# Refining a minibinder against a hookworm Core-2/I-Branching enzyme

A phenylalanine on a helix marks the binding site on this Core-2/I-Branching enzyme from Ancylostomatidae. The starting design, an 80-residue minibinder, gathers nonpolar side chains around that ring and pairs its first strand with a strand of the target. Nothing here was measured in a laboratory: all structures and outcomes are computed.

Target sequence: MMPLRCGALIKVEIKENHDVIIKSPYEMVTIFELLDGANDVEITPCPEDRLNPNKTWDARSLRLFPNESAVSEKQLNASLSFAKGAVQASLSRAAVEWLVLTANLTTLIQQINEMPFGVDEILLESLQISDDIDMPGRFTSKCLAQGQNTDFITRMSHWTYGEKEGCKSRYIRNALCVLGVEDLHSLSQYPNIMANKMLPEFDYAIVECVHEMIFNRTFLGQVDHPLDTEYYSNMVNVKYHKNRKRPDPSYVLNCRPRTIEWQQYPYP

Starting binder: SKLSLKELLEDVRDADSLEDLLRALLDFSKSHDPDYLYVIISSSSDDDTSVDVIVDDDGNYVIIIVDSGGSTVVILVFSS

This is the structural model for those sequences.
């Protein structure tokens, strides 16, 4: 098999939602190896108005497991727990296989769609924390129950909150910081796979600079900022997943929030 | 027996559900016998469709599919 030549395709921009890839293919592979089969899904509380109160959410009512011999009794008797998060997620192979071969999401999607707000913020997030549904690579509901959100590395975005405005570019669109060339150093160091929001009409140079950075890492072997492998290995969901695979009686789930705040980078 | 990128794109465009989309991605990935696989899913409300492919000299693949009609953006990351 001859590998594809992709030098002309290195400029990757996920159009229309203004995400830009900020990791090389080598870096992405390394990061996902460090996740070790854990899924990366943003977990925040799900608002009550996102769910129809007249519906039941147990696995049997949802027909979630059409082949009941393929899953445990605990899974068959489970009910869904709910969470909300970003529309982006990174799923391990085992999670994808389970979603395709073991679960049937038809009823679950239909029931979430009965409310005006989208499936894309609730479906994977709820599966990710529904302990007894037991999707491979999942996390747990226990941290959200303690009021703790998860780390999330698939996508970086910087939401503004009114009292603290830390956009280096000083521009905001749809409550998000717009990234410019002044963000390049920070972007080179973020642990995330992609970053939002880069608007070519606002600052085309940052898009070109990020593409050049990724090209240099991919084809010229430059290591301008080595990955912080300890960060990925110590993510709460990754350690949780590792302990599920190889239980350690001394393991204690630490739900302390781990945020990627712009204040970790030299802006107030 | 390897599935082509063209076959993948046709299956993605024809997918009617999240399950169909994930099945197409899984079938494509399996035909390449990868050492591992991660799938990045993102949704978009816009109608544009685009595909970008990055393959480095070490055989790492990143395939980015933006499905039009506000469905899904998919990124496949695997090593062969």
């Amino acid at each position: 098999m001859m590998p594809l030549r992709c030098g002309a395709l290195i400029k990757v921009e996920i159009k229309e939602n203004h995400d830009v890839i900020i990791k090389s293919p080598y870096e992405m592979v390394t990061i996902f190896e460090l996740l070790d089969g854990a899924n990366d899904v943003e977990i925040t509380p799900c608002p009550e108005d996102r769910l129809n109160p007249n519906k039941t959410w147990d696995a049997r009512s949802l027909r979630l497991f059409p082949n009941e011999s393929a899953v445990s009794e605990k899974q068959l008797n489970a009910s869904l727990s709910f969470a909300k998060g970003a529309v982006q997620a990174s799923l391990s192979r085992a999670a994808v296989e389970w979603l395709v071969l073991t679960a049937n999401l038809t009823t679950l999607i239909q029931q979430i769609n009965e409310m005006p707000f989208g499936v894309d913020e609730i479906l994977l997030e709820s599966l990710q924390i529904s302990d007894d549904i037991d999707m491979p690579g999942r996390f747990t509901s226990k941290c959200l129950a303690q009021g703790q959100n998860t780390d999330f590395i698939t996508r970086m975005s910087h939401w503004t909150y009114g009292e603290k405005e830390g956009c280096k570019s000083r521009y905001i669109r749809n409550a998000l910081c717009v990234l410019g060339v002044e963000d390049l150093h920070s972007l080179s160091q973020y642990p995330n796979i992609m970053a939002n929001k880069m608007l070519p009409e606002f600052d085309y140079a940052i898009v070109e600079c990020v593409h050049e950075m990724i090209f240099n890492r991919t084809f010229l072997g430059q290591v301008d900022h080595p990955l912080d492998t300890e960060y990925y290995s110590n993510m709460v969901n990754v350690k949780y997943h590792k302990n599920r695979k190889r239980p350690d009686p001394s393991y204690v789930l630490n739900c302390r929030p781990r945020t990627i705040e712009w204040q970790q980078y030299p802006y107030p | 027996s390897k599935l082509s990128l063209k076959e993948l794109l046709e299956d993605v465009r024809d997918a009617d559900s999240l399950e169909d989309l994930l099945r197409a991605l899984l079938d494509f990935s399996k035909s390449h016998d990868p050492d591992y696989l991660y799938v990045i899913i993102s949704s978009s409300s816009d109608d544009d469709t685009s595909v970008d492919v990055i393959v480095d000299d070490d055989g790492n693949y990143v395939i980015i599919i933006v499905d039009s009609g506000g469905s899904t953006v998919v990124i496949l990351v695997f090593s062969s």

Variant 1. Ser80Asp puts a negative charge on the binder's last residue, which has no lasting contact with the target. The variant is predicted to bind about as well as the starting design, and the replacement is not kept. Asp80 finds no partner either, which may explain the tie, although the binder shifts and picks up packing elsewhere.

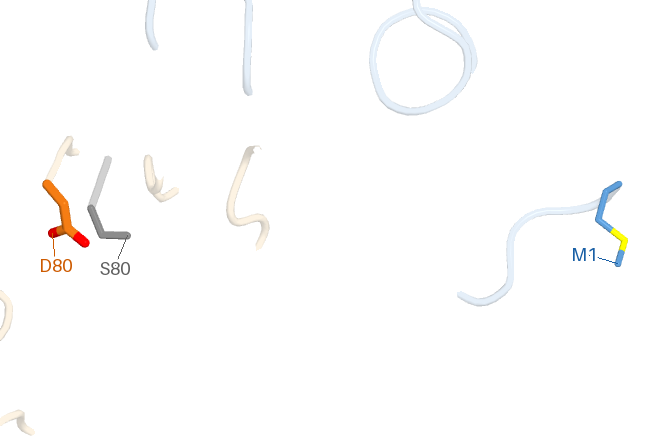
Ser80Asp with target Met1, showing the old side chain in gray, the new one in orange and the target in blue. Throughout, dashed lines are the polar contacts of just the one model drawn; the text follows the consensus of the predictions, so the two can differ.

Variant 2. Ile41Asn changes a first-strand residue whose backbone hydrogen-bonds to that of target Ala89. In silico, this should lower affinity sharply, so isoleucine stays. No reliable binding arrangement emerges, leaving no contacts to inspect. Asparagine is polar and a poor strand former, so it may unsettle the pairing.

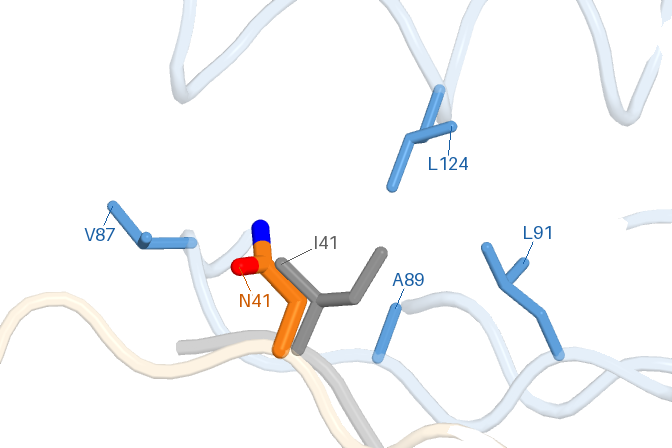
Ile41Asn with target Val87, Ala89, Leu91 and Leu124.

Variant 3. Glu19Gln/Ile41Leu alters a second-helix glutamate that grazes target Leu99 and Val100, along with the isoleucine paired with target Ala89. Against the starting design, the predicted advantage goes to the variant, which becomes the best design so far. Leu41 keeps the backbone bond, and Gln19 rests against target Leu105. A neutral amide plausibly suits this nonpolar patch better than a charge, but neither replacement can be credited alone.

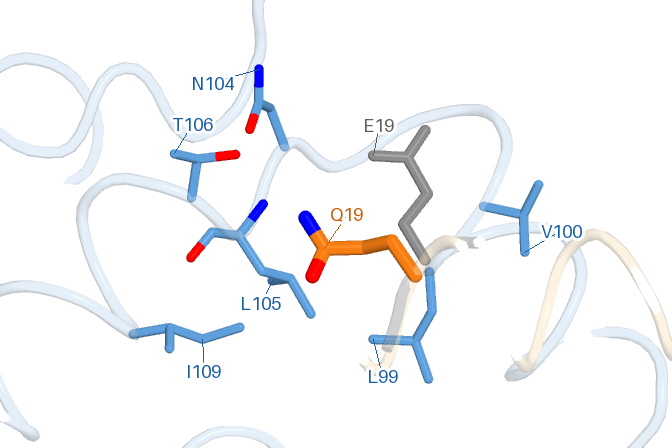
Glu19Gln with target Leu99, Val100, Leu105 and their neighbors.

Variant 4. Asn60Ser shortens a loop residue that leans on target Val29. Its computed effect is to reduce binding, and Asn60 is retained. Ser60 loses that contact, and the binder shifts, bringing its Asp46 and Asp52 near target Glu16 and Glu13, respectively. Lost packing and repulsion between like charges may both contribute.

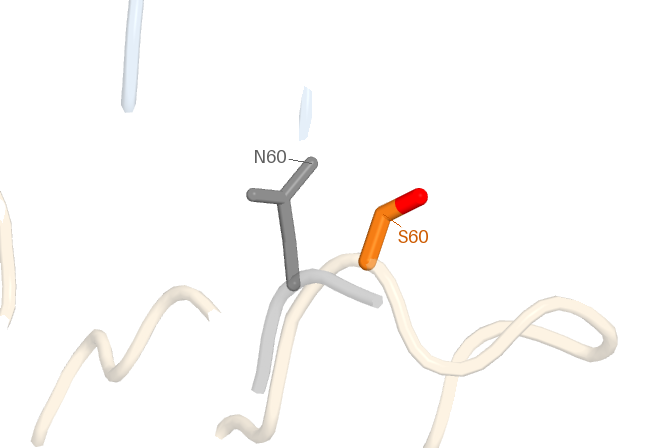
Asn60Ser, with the old binder laid onto the new pose and no target residue close enough to draw.

Variant 5. Asp56Ser replaces a second-strand aspartate lying against target Tyr26. Predicted binding is essentially unchanged, and the replacement is set aside. Ser56 only brushes the ring, while gains and losses of packing elsewhere may cancel out.

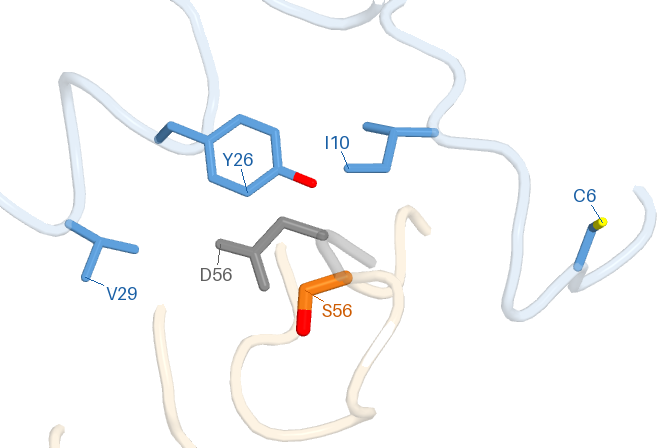
Asp56Ser with target Cys6, Ile10, Tyr26 and Val29.

Variant 6. Lys30Arg/Leu41Lys changes a helix lysine just within reach of target Arg93 and the leucine paired with target Ala89. Modelled binding worsens, so both replacements are dropped. Arg30 skims target Glu97 and Leu101. Lys41 preserves the pairing, hydrogen-bonds to the backbone of target Val87 and meets target Leu124, while the binder shifts. A charge among nonpolar residues may cost more than the added bond returns, though the two replacements cannot be separated.

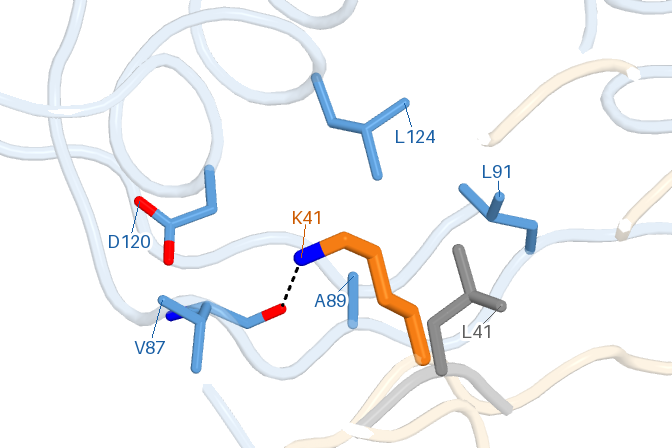
Leu41Lys with target Val87, Ala89, Leu91, Asp120 and Leu124.

Variant 7. Gln19Asn/Ser42Glu shortens the glutamine touching target Leu105 and replaces a first-strand serine that hydrogen-bonds to target Asp19 and Gln88. The variant is predicted to bind less well and is discarded. Asn19 no longer reaches Leu105. Glu42 bonds to target Asn17 and Gln88 but brings its negative charge close to target Asp19. Either the lost packing or the repulsion could be responsible.

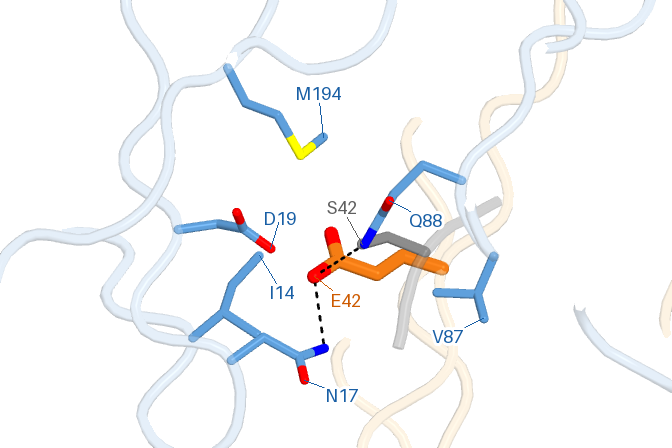
Ser42Glu with target Asn17, Asp19, Gln88 and their neighbors.

Variant 8. Gly70Met adds a side chain at a loop position with no stable target contact. In silico, this should raise affinity, and it is carried forward. Met70 does not engage the target either. Elsewhere, binder Asp56 trades packing against target Tyr26 for a hydrogen bond to its backbone, but the contacts offer no clear explanation for the gain.

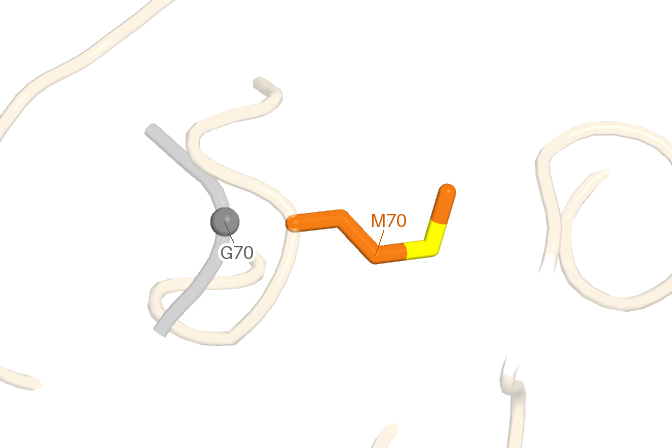
Gly70Met, with no target residue near enough to show.

Variant 9. Asp56Phe replaces the aspartate now bonded to the backbone of target Tyr26. Compared with the best design so far, the variant has the predicted advantage and takes its place. Phe56 packs against target Pro25 and Tyr26, and binder Asp58 gains a hydrogen bond to that tyrosine. Since serine here made little difference, the benefit probably comes from adding a large nonpolar ring more than from removing the charge.

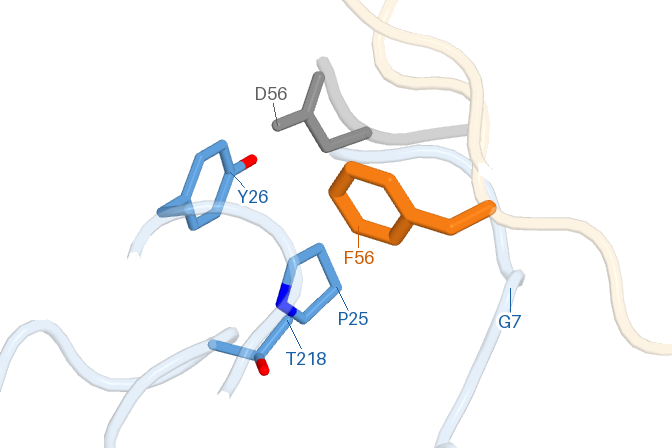
Asp56Phe with target Gly7, Pro25, Tyr26 and Thr218, the old binder laid onto the new pose.

Variant 10. Tyr36Leu/Leu37Tyr/Ser45Asp swaps two first-strand neighbors and changes a loop serine that has no steady partner. Binder Tyr36 touches target Val29 and Glu33, while Leu37 packs against target Arg93 and pairs with its backbone. The computed effect is to improve binding, and all three replacements are kept. The existing contacts survive, with Leu36 also reaching target Phe32 and Tyr37 reaching target Val96; Asp45 stays free. Broader nonpolar packing is a likely reason, though no single replacement is isolated.

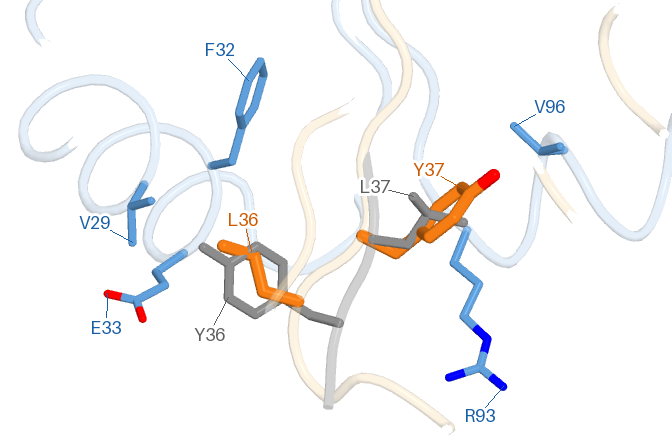
Tyr36Leu/Leu37Tyr with target Val29, Phe32, Glu33, Arg93 and Val96.

Variant 11. Ser29Val changes a second-helix serine with no persistent target contact. Predicted binding is badly impaired, so serine stays. The new valine also lacks a partner, and binder Ser43 loses its packing against target Asp120. A beta-branched side chain may disturb the helix, but the contacts do not explain so large a loss.

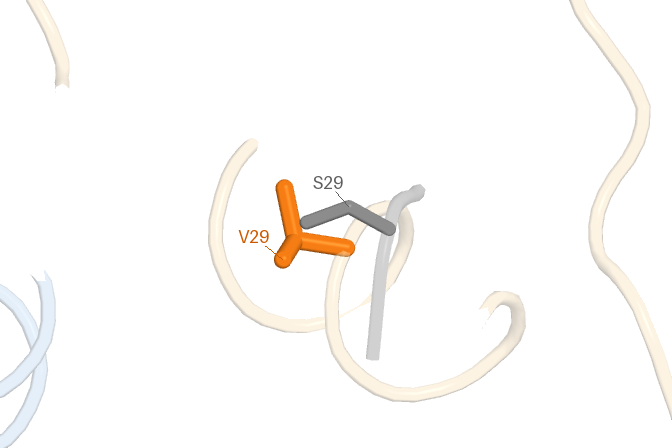
Ser29Val, with no target residue within drawing range.

Variant 12. Gly69Asp replaces a loop glycine that does not steadily touch the target. Modelled binding worsens greatly, and the variant is dropped. Asp69 gains no partner, yet the binder shifts and its Leu36 leaves target Val29 and Phe32. The loop may need a backbone shape that glycine adopts more easily.

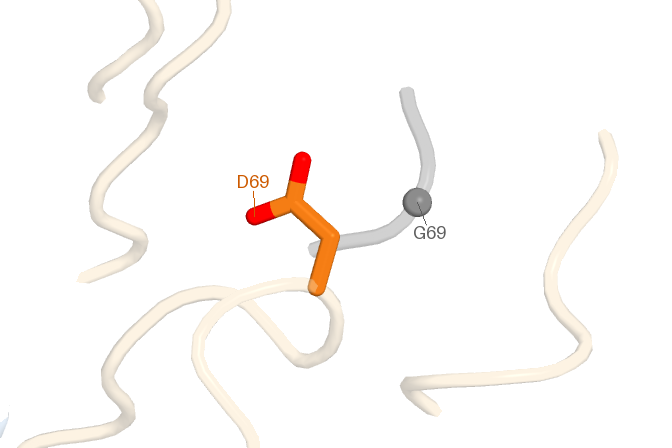
Gly69Asp, with the old binder laid onto the new pose and no target residue near enough to draw.

Variant 13. Gly59Ile puts a bulky side chain on another loop glycine without regular target contact. The variant is expected to bind far worse and is not kept. Ile59 remains unengaged, while binder Ser43 loses its backbone pairing with target Val87 and binder Ile40 leaves target Ile193. Strain in the loop may spread through the sheet.

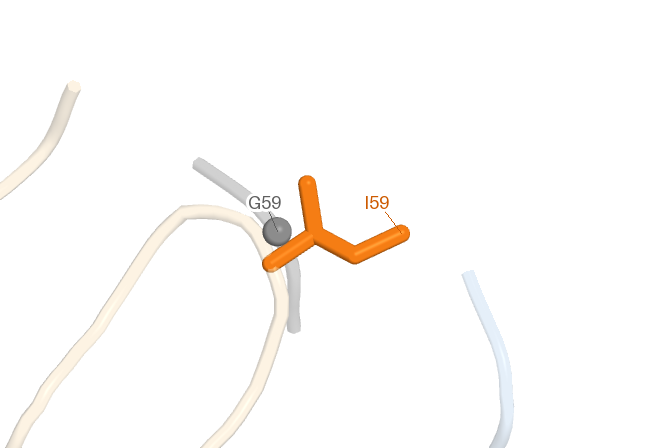
Gly59Ile, with no target residue close enough to appear.

Variant 14. Asp11Met/Thr49Pro/Val74Arg changes the first helix, a loop and the fourth strand. Of the old residues, only Thr49 reaches the target, grazing its Lys15. In silico, the combination should lower affinity steeply, and it is rejected. Met11 has no steady partner, while Pro49 and Arg74 brush target Glu16 and Lys15, respectively. The binder shifts and its Ser43 unpairs from target Val87, a possible cause that cannot be assigned to one replacement here.

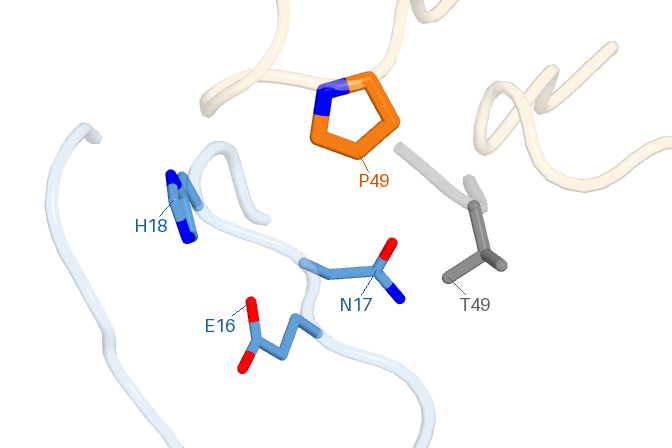
Thr49Pro with target Glu16, Asn17 and His18, the old binder laid onto the new pose.

Variant 15. Val74Arg alone replaces the fourth-strand valine, which has no lasting target contact. The predicted advantage lies heavily with the best design so far, which stands. Arg74 only skims target Val12 and Glu13. The binder shifts, its Ser43 again unpairs, and its Ser42 loses the bond to target Gln88. This replacement could thus account for the previous loss, perhaps because valine supports the binder's sheet.

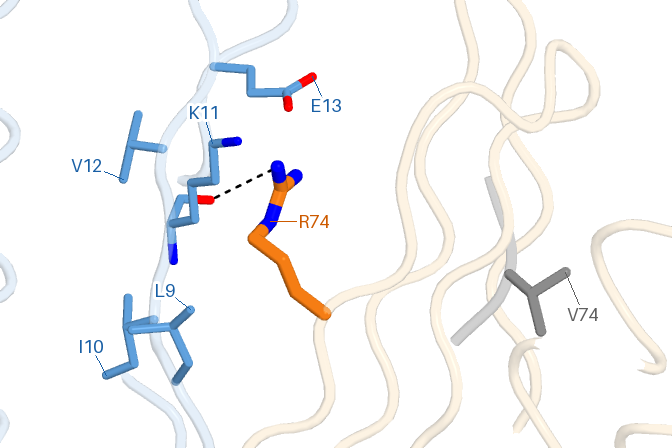
Val74Arg with target Leu9 through Glu13, the old binder laid onto the new pose.

The best design overall is variant 10, predicted to bind far better than the start, with a confidently modelled interface. It carries Glu19Gln/Tyr36Leu/Leu37Tyr/Ile41Leu/Ser45Asp/Asp56Phe/Gly70Met.

Final binder: SKLSLKELLEDVRDADSLQDLLRALLDFSKSHDPDLYYVILSSSDDDDTSVDVIVFDDGNYVIIIVDSGMSTVVILVFSS

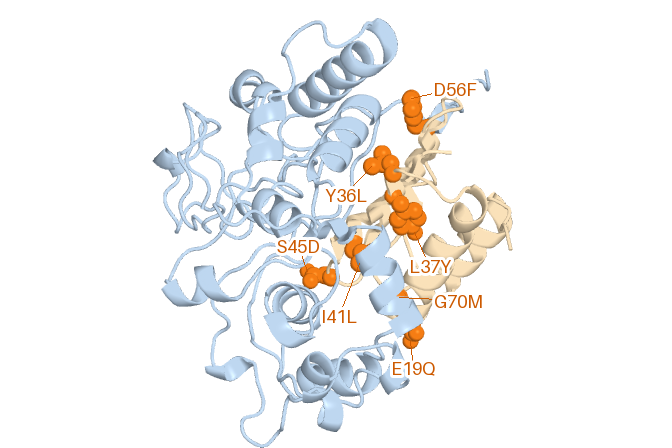
The final complex, with the target in pale blue, the binder in pale orange and side chains that differ from the start as orange spheres.

The predictions favor a binder whose first strand extends the target's sheet, with binder positions 37, 39, 41 and 43 bonded to the backbones of target Arg93, Leu91, Ala89 and Val87. Position 41 appears to suit a nonpolar side chain such as leucine, and position 42 a small, neutral hydrogen-bonding one.

Around this strand, they favor nonpolar packing. Binder Leu36, Tyr38, Ile40 and Val77 surround target Phe32, while binder Leu22, Leu26 and Tyr37 cover target Val96. An aromatic ring at binder position 56 suits target Pro25 and Tyr26.

They argue against polar or charged residues at binder position 41, negative charge near target Asp19, and trimming binder Asn60 to serine. They also favor keeping binder Ser29, Gly59, Gly69 and Val74, where replacements cost much predicted binding even though the original residues make no steady contact with the target.